The target was an acyl-CoA thioesterase from Actinomycetes.

Target sequence: MTTPVYHYRHLVTFDETNLVGNVYFAHYLHWQGHCRERFLLDHAPGVLKAVQSGELALVTVSCAMDYYAESFGLDVIDVGMTLRGKGANRVEMDFQFCRDDVTVAIGRQTVACMRRDGDRTVPVSVPEELARAVEMFAP

Starting minibinder sequence: MRPKPQRIVVDNDTGDVEMDLPEEDIPAHMAELGIEDWELEPAADPEFRRVYLDENGTAALMEALGIN

Folding the sequences together gives this model.
Amino acid sequence: MTTPVYHYRHLVTFDETNLVGNVYFAHYLHWQGHCRERFLLDHAPGVLKAVQSGELALVTVSCAMDYYAESFGLDVIDVGMTLRGKGANRVEMDFQFCRDDVTVAIGRQTVACMRRDGDRTVPVSVPEELARAVEMFAP
Amino acid sequence: MRPKPQRIVVDNDTGDVEMDLPEEDIPAHMAELGIEDWELEPAADPEFRRVYLDENGTAALMEALGIN
Repeated sequence: MTTPVYHYRHLVTFDETNLVGNVYFAHYLHWQGHCRERFLLDHAPGVLKAVQSGELALVTVSCAMDYYAESFGLDVIDVGMTLRGKGANRVEMDFQFCRDDVTVAIGRQTVACMRRDGDRTVPVSVPEELARAVEMFAP
Repeated sequence: MRPKPQRIVVDNDTGDVEMDLPEEDIPAHMAELGIEDWELEPAADPEFRRVYLDENGTAALMEALGIN
């Protein structure tokens, strides 16, 4: 039985490489964010709406990358993501960045679910919609 | 080619940033990010150093990376 993986395909643009160079390392972290946003749109649209309205915040607690090979303009990067719960209010995302059959990098990101309470932000449990989506793509 | 770290970890709970970079590349990387202060430790690969940032440097890096 294989673990479902959420896929986001990214076409590397020239502004990410200054036309002729390799991809600047920070863009891989932007790609994590893109993948997260598309995942929410596809599998937790109510959570996305709550974030847009300010009712919920998904706060990035940590992120990480390990870089193995370079990427260049017009490469298509397949960003594969799996997710897991981490305690009551956090979700951890694992990323694999592939060009064709080659893994060029791996990454990780943890987000905390927070709600606005007056002037403060307080932790809340992972919303049910997101928890179900996480289970669908759990390793 | 633009140099890049072998590894980066940003931890908002501790306020720590770890970046594994060749030592000769560190000043240019930090200048590009607008970071003035850092500490170095050995990395697992002897060709690299692990860069640690204080709260100000961590905030500057997170802003540059678009992390919220």

Every structure and outcome below was predicted by computation, and none was measured in an experiment.

## Design 1

Asp13Glu with Leu65Pro was expected to reduce affinity, and the starting binder remained the incumbent. Binder Asp13 had formed a salt bridge with target Arg90, while Leu65 had rested against target Ala26 and Leu29. The variant could not be placed reliably. Proline may have disturbed the binder's second helix, though its effect was not isolated.

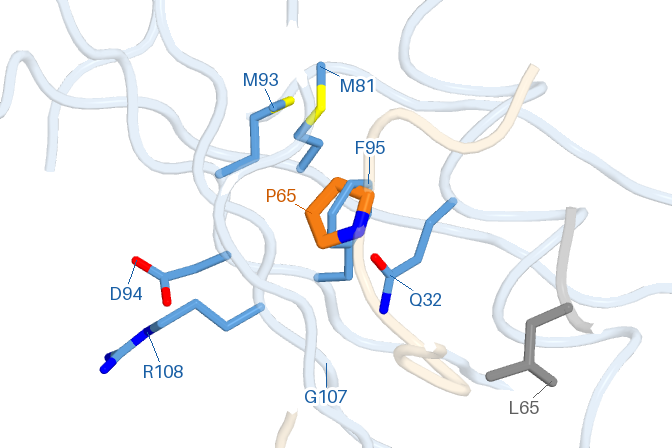
Leu65Pro is overlaid on the earlier pose, with the old side chain gray, the new one orange and target residues, including Gln32, Met93 and Phe95, blue. Throughout, dashed lines are the polar contacts of just the one model drawn; the text goes by what most predictions agree on, which may be fewer bonds.

## Design 2

Lys4Ile with Gln6Arg outperformed the start in silico and became the incumbent. Binder Ile4 still touched target Glu70 but gave up lysine's salt bridge and other contacts. Arg6 kept the backbone pairing with target Tyr67, added another hydrogen bond to that backbone, and reached target Asp66 and Tyr68. A long, positive side chain plausibly suited this acid and aromatic ring.

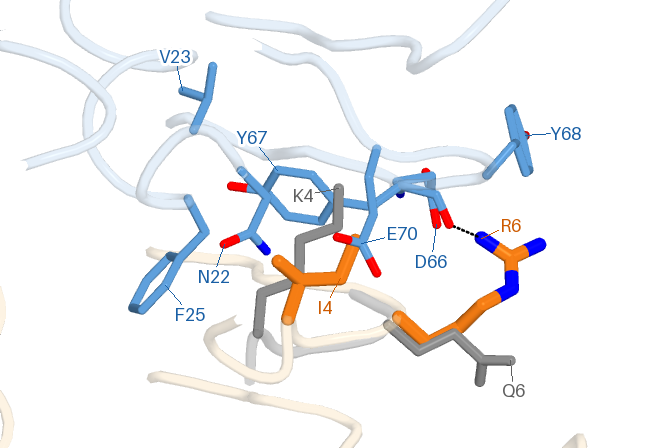
Lys4Ile and Gln6Arg are shown with target Asp66, Tyr67, Tyr68 and Glu70.

## Design 3

Arg6Ile plus Val9Leu was expected to reduce affinity sharply. In the incumbent, Arg6 formed a salt bridge with target Asp66 and Val9 touched target Ala64. Isoleucine cannot pair charges, and leucine may have been too bulky, but no dependable complex emerged to check either idea.

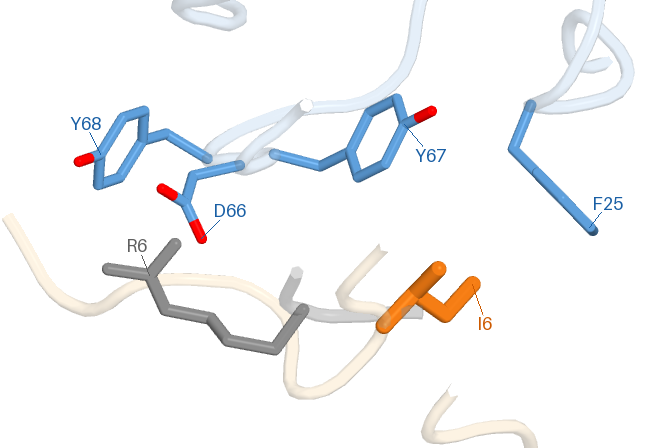
Arg6Ile appears with target Phe25, Asp66, Tyr67 and Tyr68.

## Design 4

Met1Tyr with Arg6Val underperformed heavily in silico. Binder Met1 had lain against target Asn22 and Phe72, and valine removed the charge facing target Asp66. The new binding geometry was uncertain, but a second loss involving Arg6 suggested that it mattered.

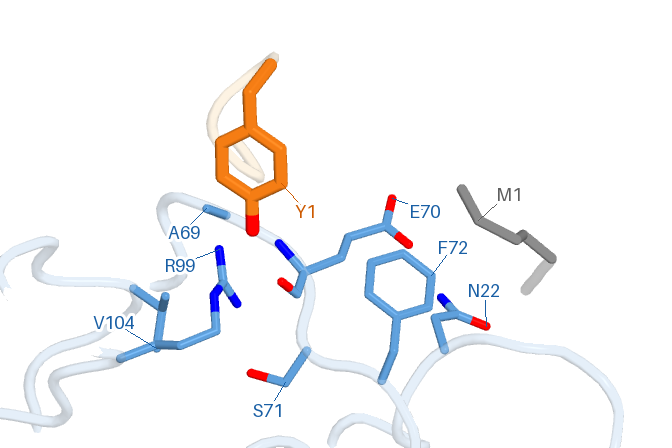
Met1Tyr is overlaid on the earlier pose with target Asn22, Glu70 and Phe72.

## Design 5

Met1His and Ile4Tyr left predicted affinity about unchanged and were not kept. Binder Tyr4 reached well beyond target Glu70 to neighbors including Val23, Phe25 and Tyr67. However, His1 only grazed the target, and binder Arg6 lost its salt bridge, so gains and losses may have cancelled.

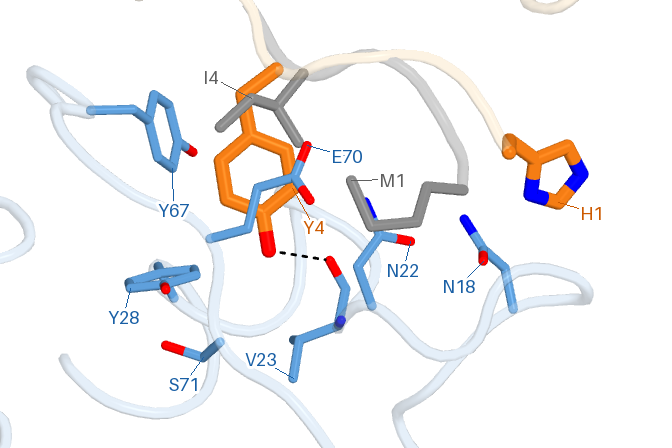
Ile4Tyr and Met1His are shown with target Asn18, Asn22, Val23, Tyr67 and Glu70.

## Design 6

For Arg6Val with His29Phe, a large drop in affinity was expected. Binder His29 had touched target Phe25, and the variant's placement was unresolved. Losing arginine's charge was again a plausible cause, although phenylalanine could have contributed.

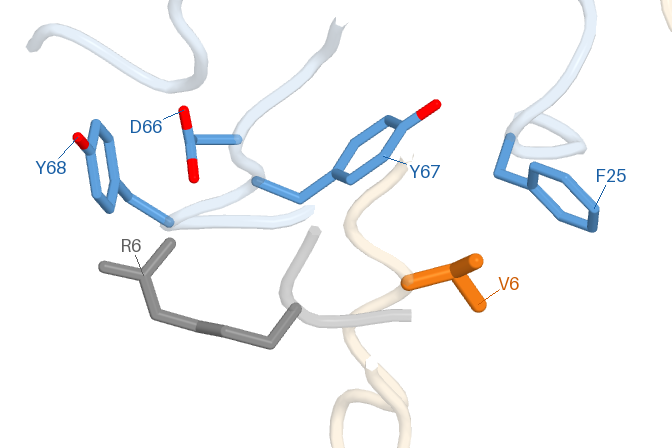
Arg6Val is overlaid on the earlier pose with target Asp66, Tyr67 and Tyr68.

## Design 7

Pro5Asn with Asp11Tyr greatly underperformed the incumbent in silico. Binder Pro5 had nestled against target Phe25 and Tyr67, and Asp11 against target Ser62. No trustworthy arrangement was found, perhaps because asparagine lacks the rigid, nonpolar ring that proline offered those aromatics.

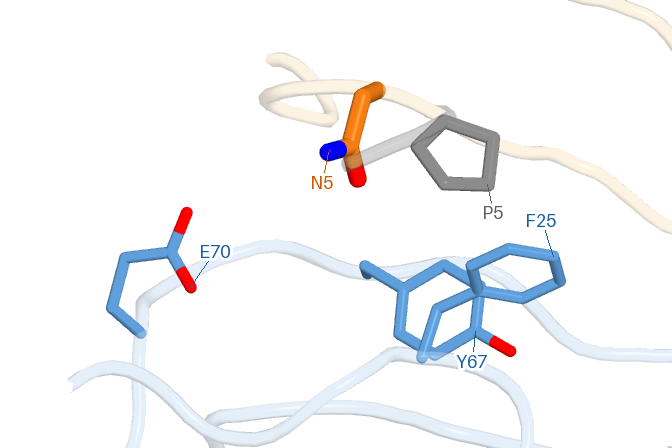
Pro5Asn appears with target Phe25, Tyr67 and Glu70.

## Design 8

Asp11Val and His29Tyr were expected to reduce affinity substantially. They replaced the binder residues touching target Ser62 and Phe25, respectively. Without a credible model of the new complex, the contacts could not explain the decline.

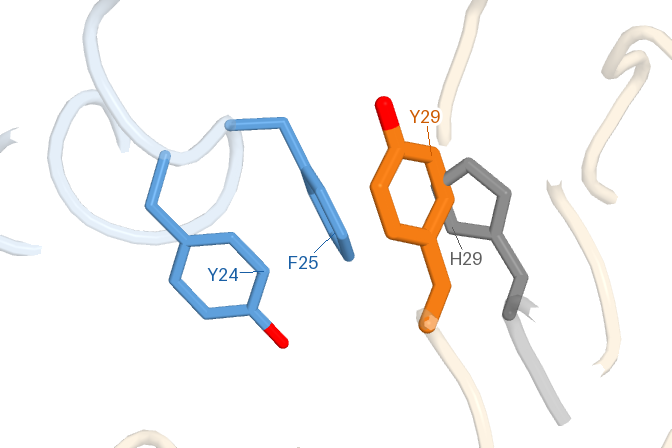
His29Tyr is shown with target Tyr24 and Phe25.

## Design 9

Met19Leu with Pro22Ala outperformed the incumbent by a wide margin in silico, and both were carried forward. Both sat in the binder's second strand. Leu19 lost methionine's contact with target Phe25, and position 22 had no lasting target contact before or after. A few contacts elsewhere also disappeared, so the interface did not explain the gain. The pair may instead have helped the binder's own fold.

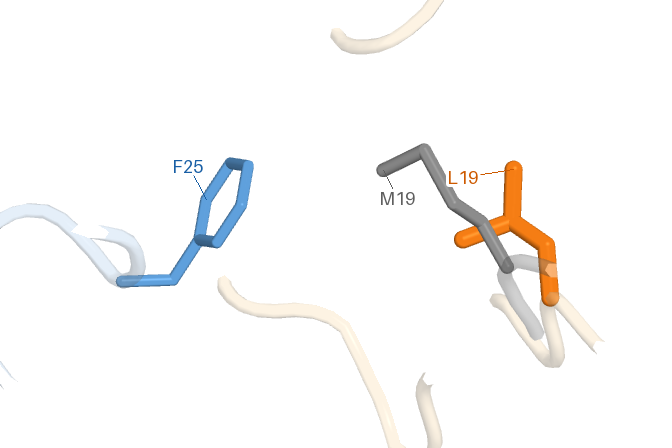
Met19Leu is shown with target Phe25.

## Design 10

Val9Ala plus Leu65Lys was expected to reduce affinity steeply. Binder Val9 had only brushed target Cys63 and Ala64, whereas Leu65 had leaned on target Phe25 and Leu29. The variant had no reliable placement, but a charge would probably be costly against that hydrophobic patch.

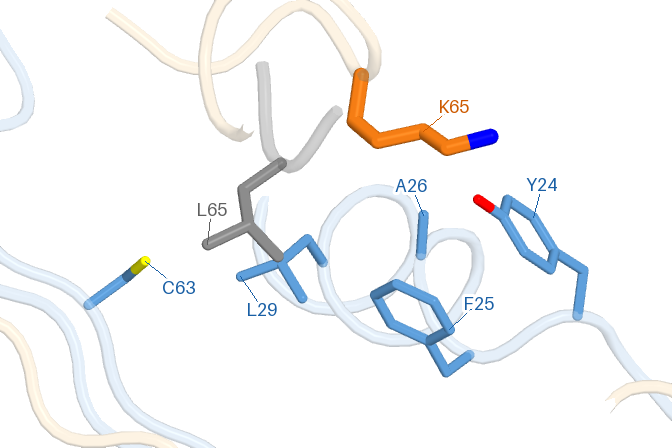
Leu65Lys is overlaid on the earlier pose with target Phe25, Ala26 and Leu29.

## Design 11

Arg2Tyr with Leu65Val roughly matched the incumbent in silico and did not replace it. Binder Tyr2 kept the backbone hydrogen bond to target Asn22 while trading target Tyr24 for Asn18. Val65 kept target Leu29 and exchanged Phe25 for Cys63, suggesting that a smaller hydrophobic residue could serve there.

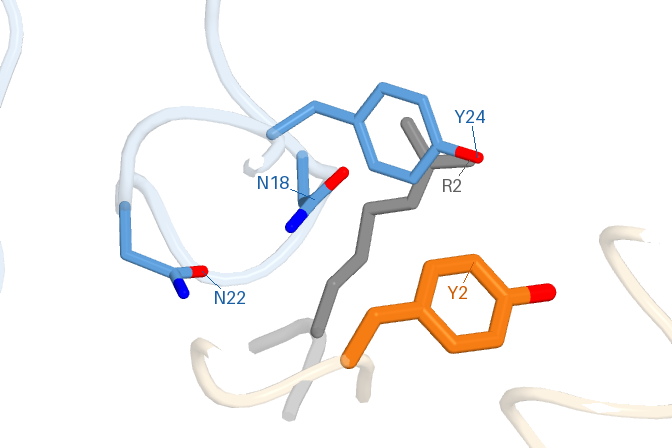
Arg2Tyr appears with target Asn18, Asn22 and Tyr24.

## Design 12

With Asp11Val and Asp13Gln, affinity was expected to fall greatly. Binder Asp11 had met target Ser62, and Asp13 had touched target Val61 and paired with Arg90. The new complex was uncertain, but neutral glutamine could not preserve that salt bridge, one possible reason for the loss.

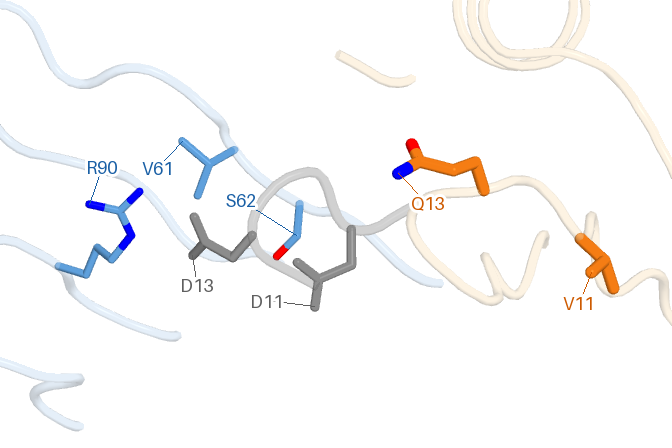
Asp13Gln and Asp11Val are overlaid on the earlier pose with target Val61, Ser62 and Arg90.

## Design 13

Met1Ser with Ile4Arg underperformed severely in silico. Binder Arg4 gained a salt bridge with target Glu70, but Ser1 touched target Val20 in place of Asn22 and Phe72, and binder Arg6 left target Tyr68. The new charge pair apparently could not compensate for the lost packing.

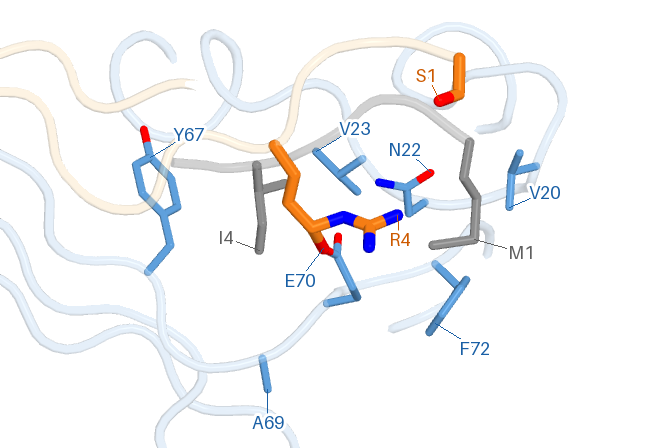
Ile4Arg and Met1Ser are shown with target Val20, Asn22, Glu70 and Phe72.

## Design 14

Arg6Gln with Asn12Leu was expected to reduce affinity greatly. Binder Gln6 retained its backbone bond to target Tyr67 but lost target Asp66 and Tyr68. Leu12 kept its backbone bond to target Val61 and added packing there. The strand pairing survived at both positions, which pointed to the missing arginine side chain.

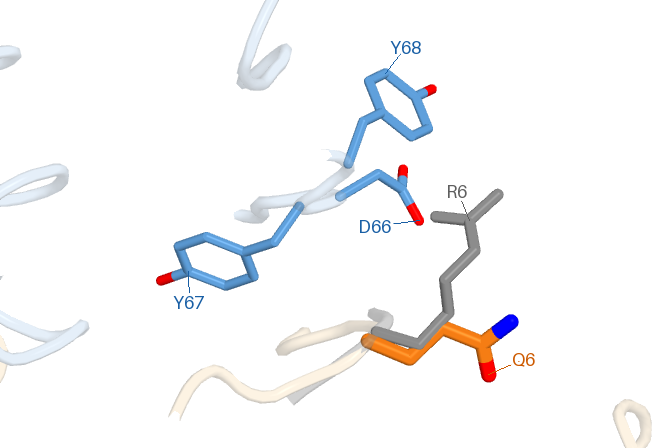
Arg6Gln appears with target Asp66, Tyr67 and Tyr68.

## Design 15

Pro5Leu and Asn12Tyr fell far behind the incumbent in silico. Both spread their contacts, binder Leu5 along target Tyr67 to Glu70 and Tyr12 along target Thr60 to Cys63. Yet position 5 left target Phe25, and the binder's first two residues lost contacts with target Asn22 and Tyr24. Proline may have been holding that terminal loop in place.

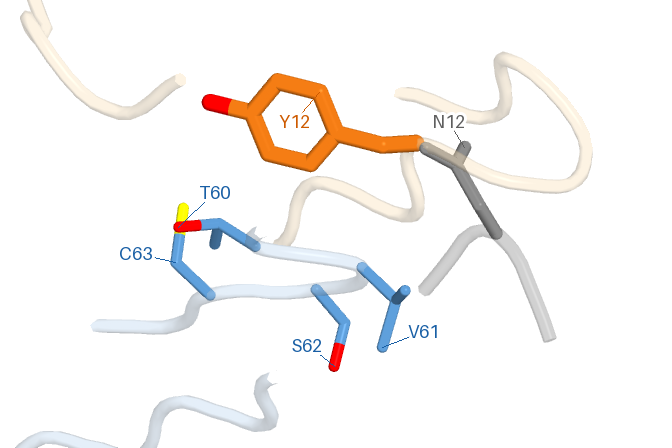
Asn12Tyr is shown with target Thr60, Val61, Ser62 and Cys63.

## Design 16

Arg2Ser with Pro5Asp brought a large predicted loss of affinity. Binder Arg2 had lain against target Tyr24, and Pro5 against target Phe25 and Tyr67. No convincing complex resulted, consistent with a need for proline, though it was never replaced alone.

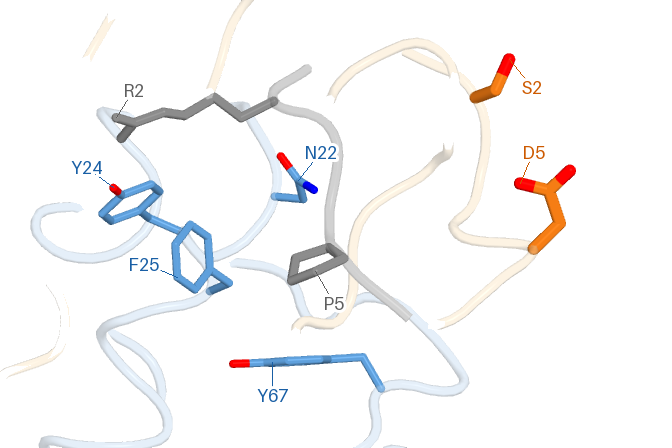
Arg2Ser and Pro5Asp are overlaid on the earlier pose with target Asn22, Tyr24, Phe25 and Tyr67.

## Design 17

Arg6Gln with His29Gln underperformed in silico. Binder Gln29 settled against target Phe25, which histidine had only skimmed in the incumbent, but Gln6 again lost target Asp66 and Tyr68. Every design that replaced Arg6 had now fared worse, strengthening the case for its side chain.

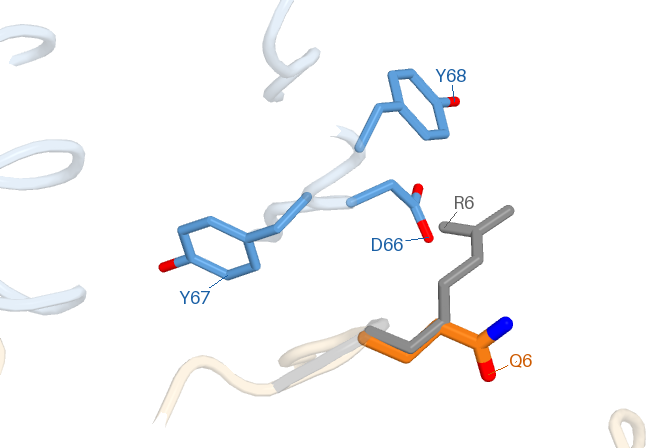
Arg6Gln is drawn with target Asp66, Tyr67 and Tyr68.

## Design 18

Asn12Leu with Leu40Val was expected to enhance affinity, and both were kept. Binder Leu12 preserved asparagine's backbone bond to target Val61 and added nonpolar contact with it, while position 40 had no persistent target contact in either form. Leu12 offered the more visible explanation, but Val40 could have helped through the fold. The result also suggested that Arg6Gln had driven the loss in design 14.

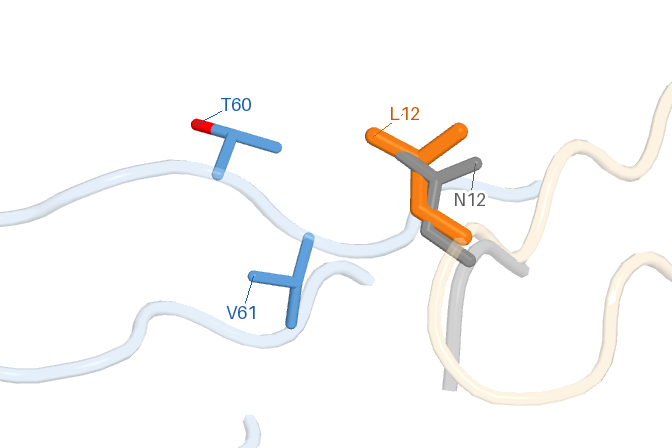
Asn12Leu is shown with target Thr60 and Val61.

## What the predictions favored

Design 18 was the overall best and far outperformed the start in silico, with a confidently modelled interface. It carried Lys4Ile, Gln6Arg, Asn12Leu, Met19Leu, Pro22Ala and Leu40Val.

Final sequence: MRPIPRRIVVDLDTGDVELDLAEEDIPAHMAELGIEDWEVEPAADPEFRRVYLDENGTAALMEALGIN

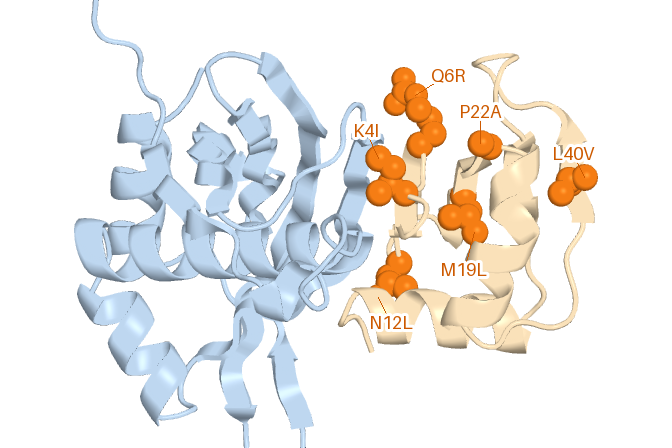
The final complex is shown with the target pale blue, the binder pale orange and the side chains that differ from the start as orange spheres.

The predictions favored a binder that paired its backbone with the target's strand, joining binder positions 6, 8, 10 and 12 to target Tyr67, Met65, Cys63 and Val61. Complementary charges lined this pairing, with binder Arg6 and Arg7 facing target Asp66 and binder Asp13 facing target Arg90. Nonpolar side chains supplied much of the packing: Pro5 and Ile8 on target Phe25 and Tyr67, Met1 on target Phe72, Leu12 on target Val61, and leucine or valine at 65 on target Leu29. Binder Leu19 and Ala22 were favored together despite making no sustained contact.

Because mutations came in pairs, individual preferences remained inferences. Binder positions 2 and 4 appeared to tolerate tyrosine, but extra contacts alone did not ensure higher predicted affinity. The predictions disfavored designs that replaced binder Pro5, Arg6, Asp11 or Asp13, or that put proline or lysine at position 65.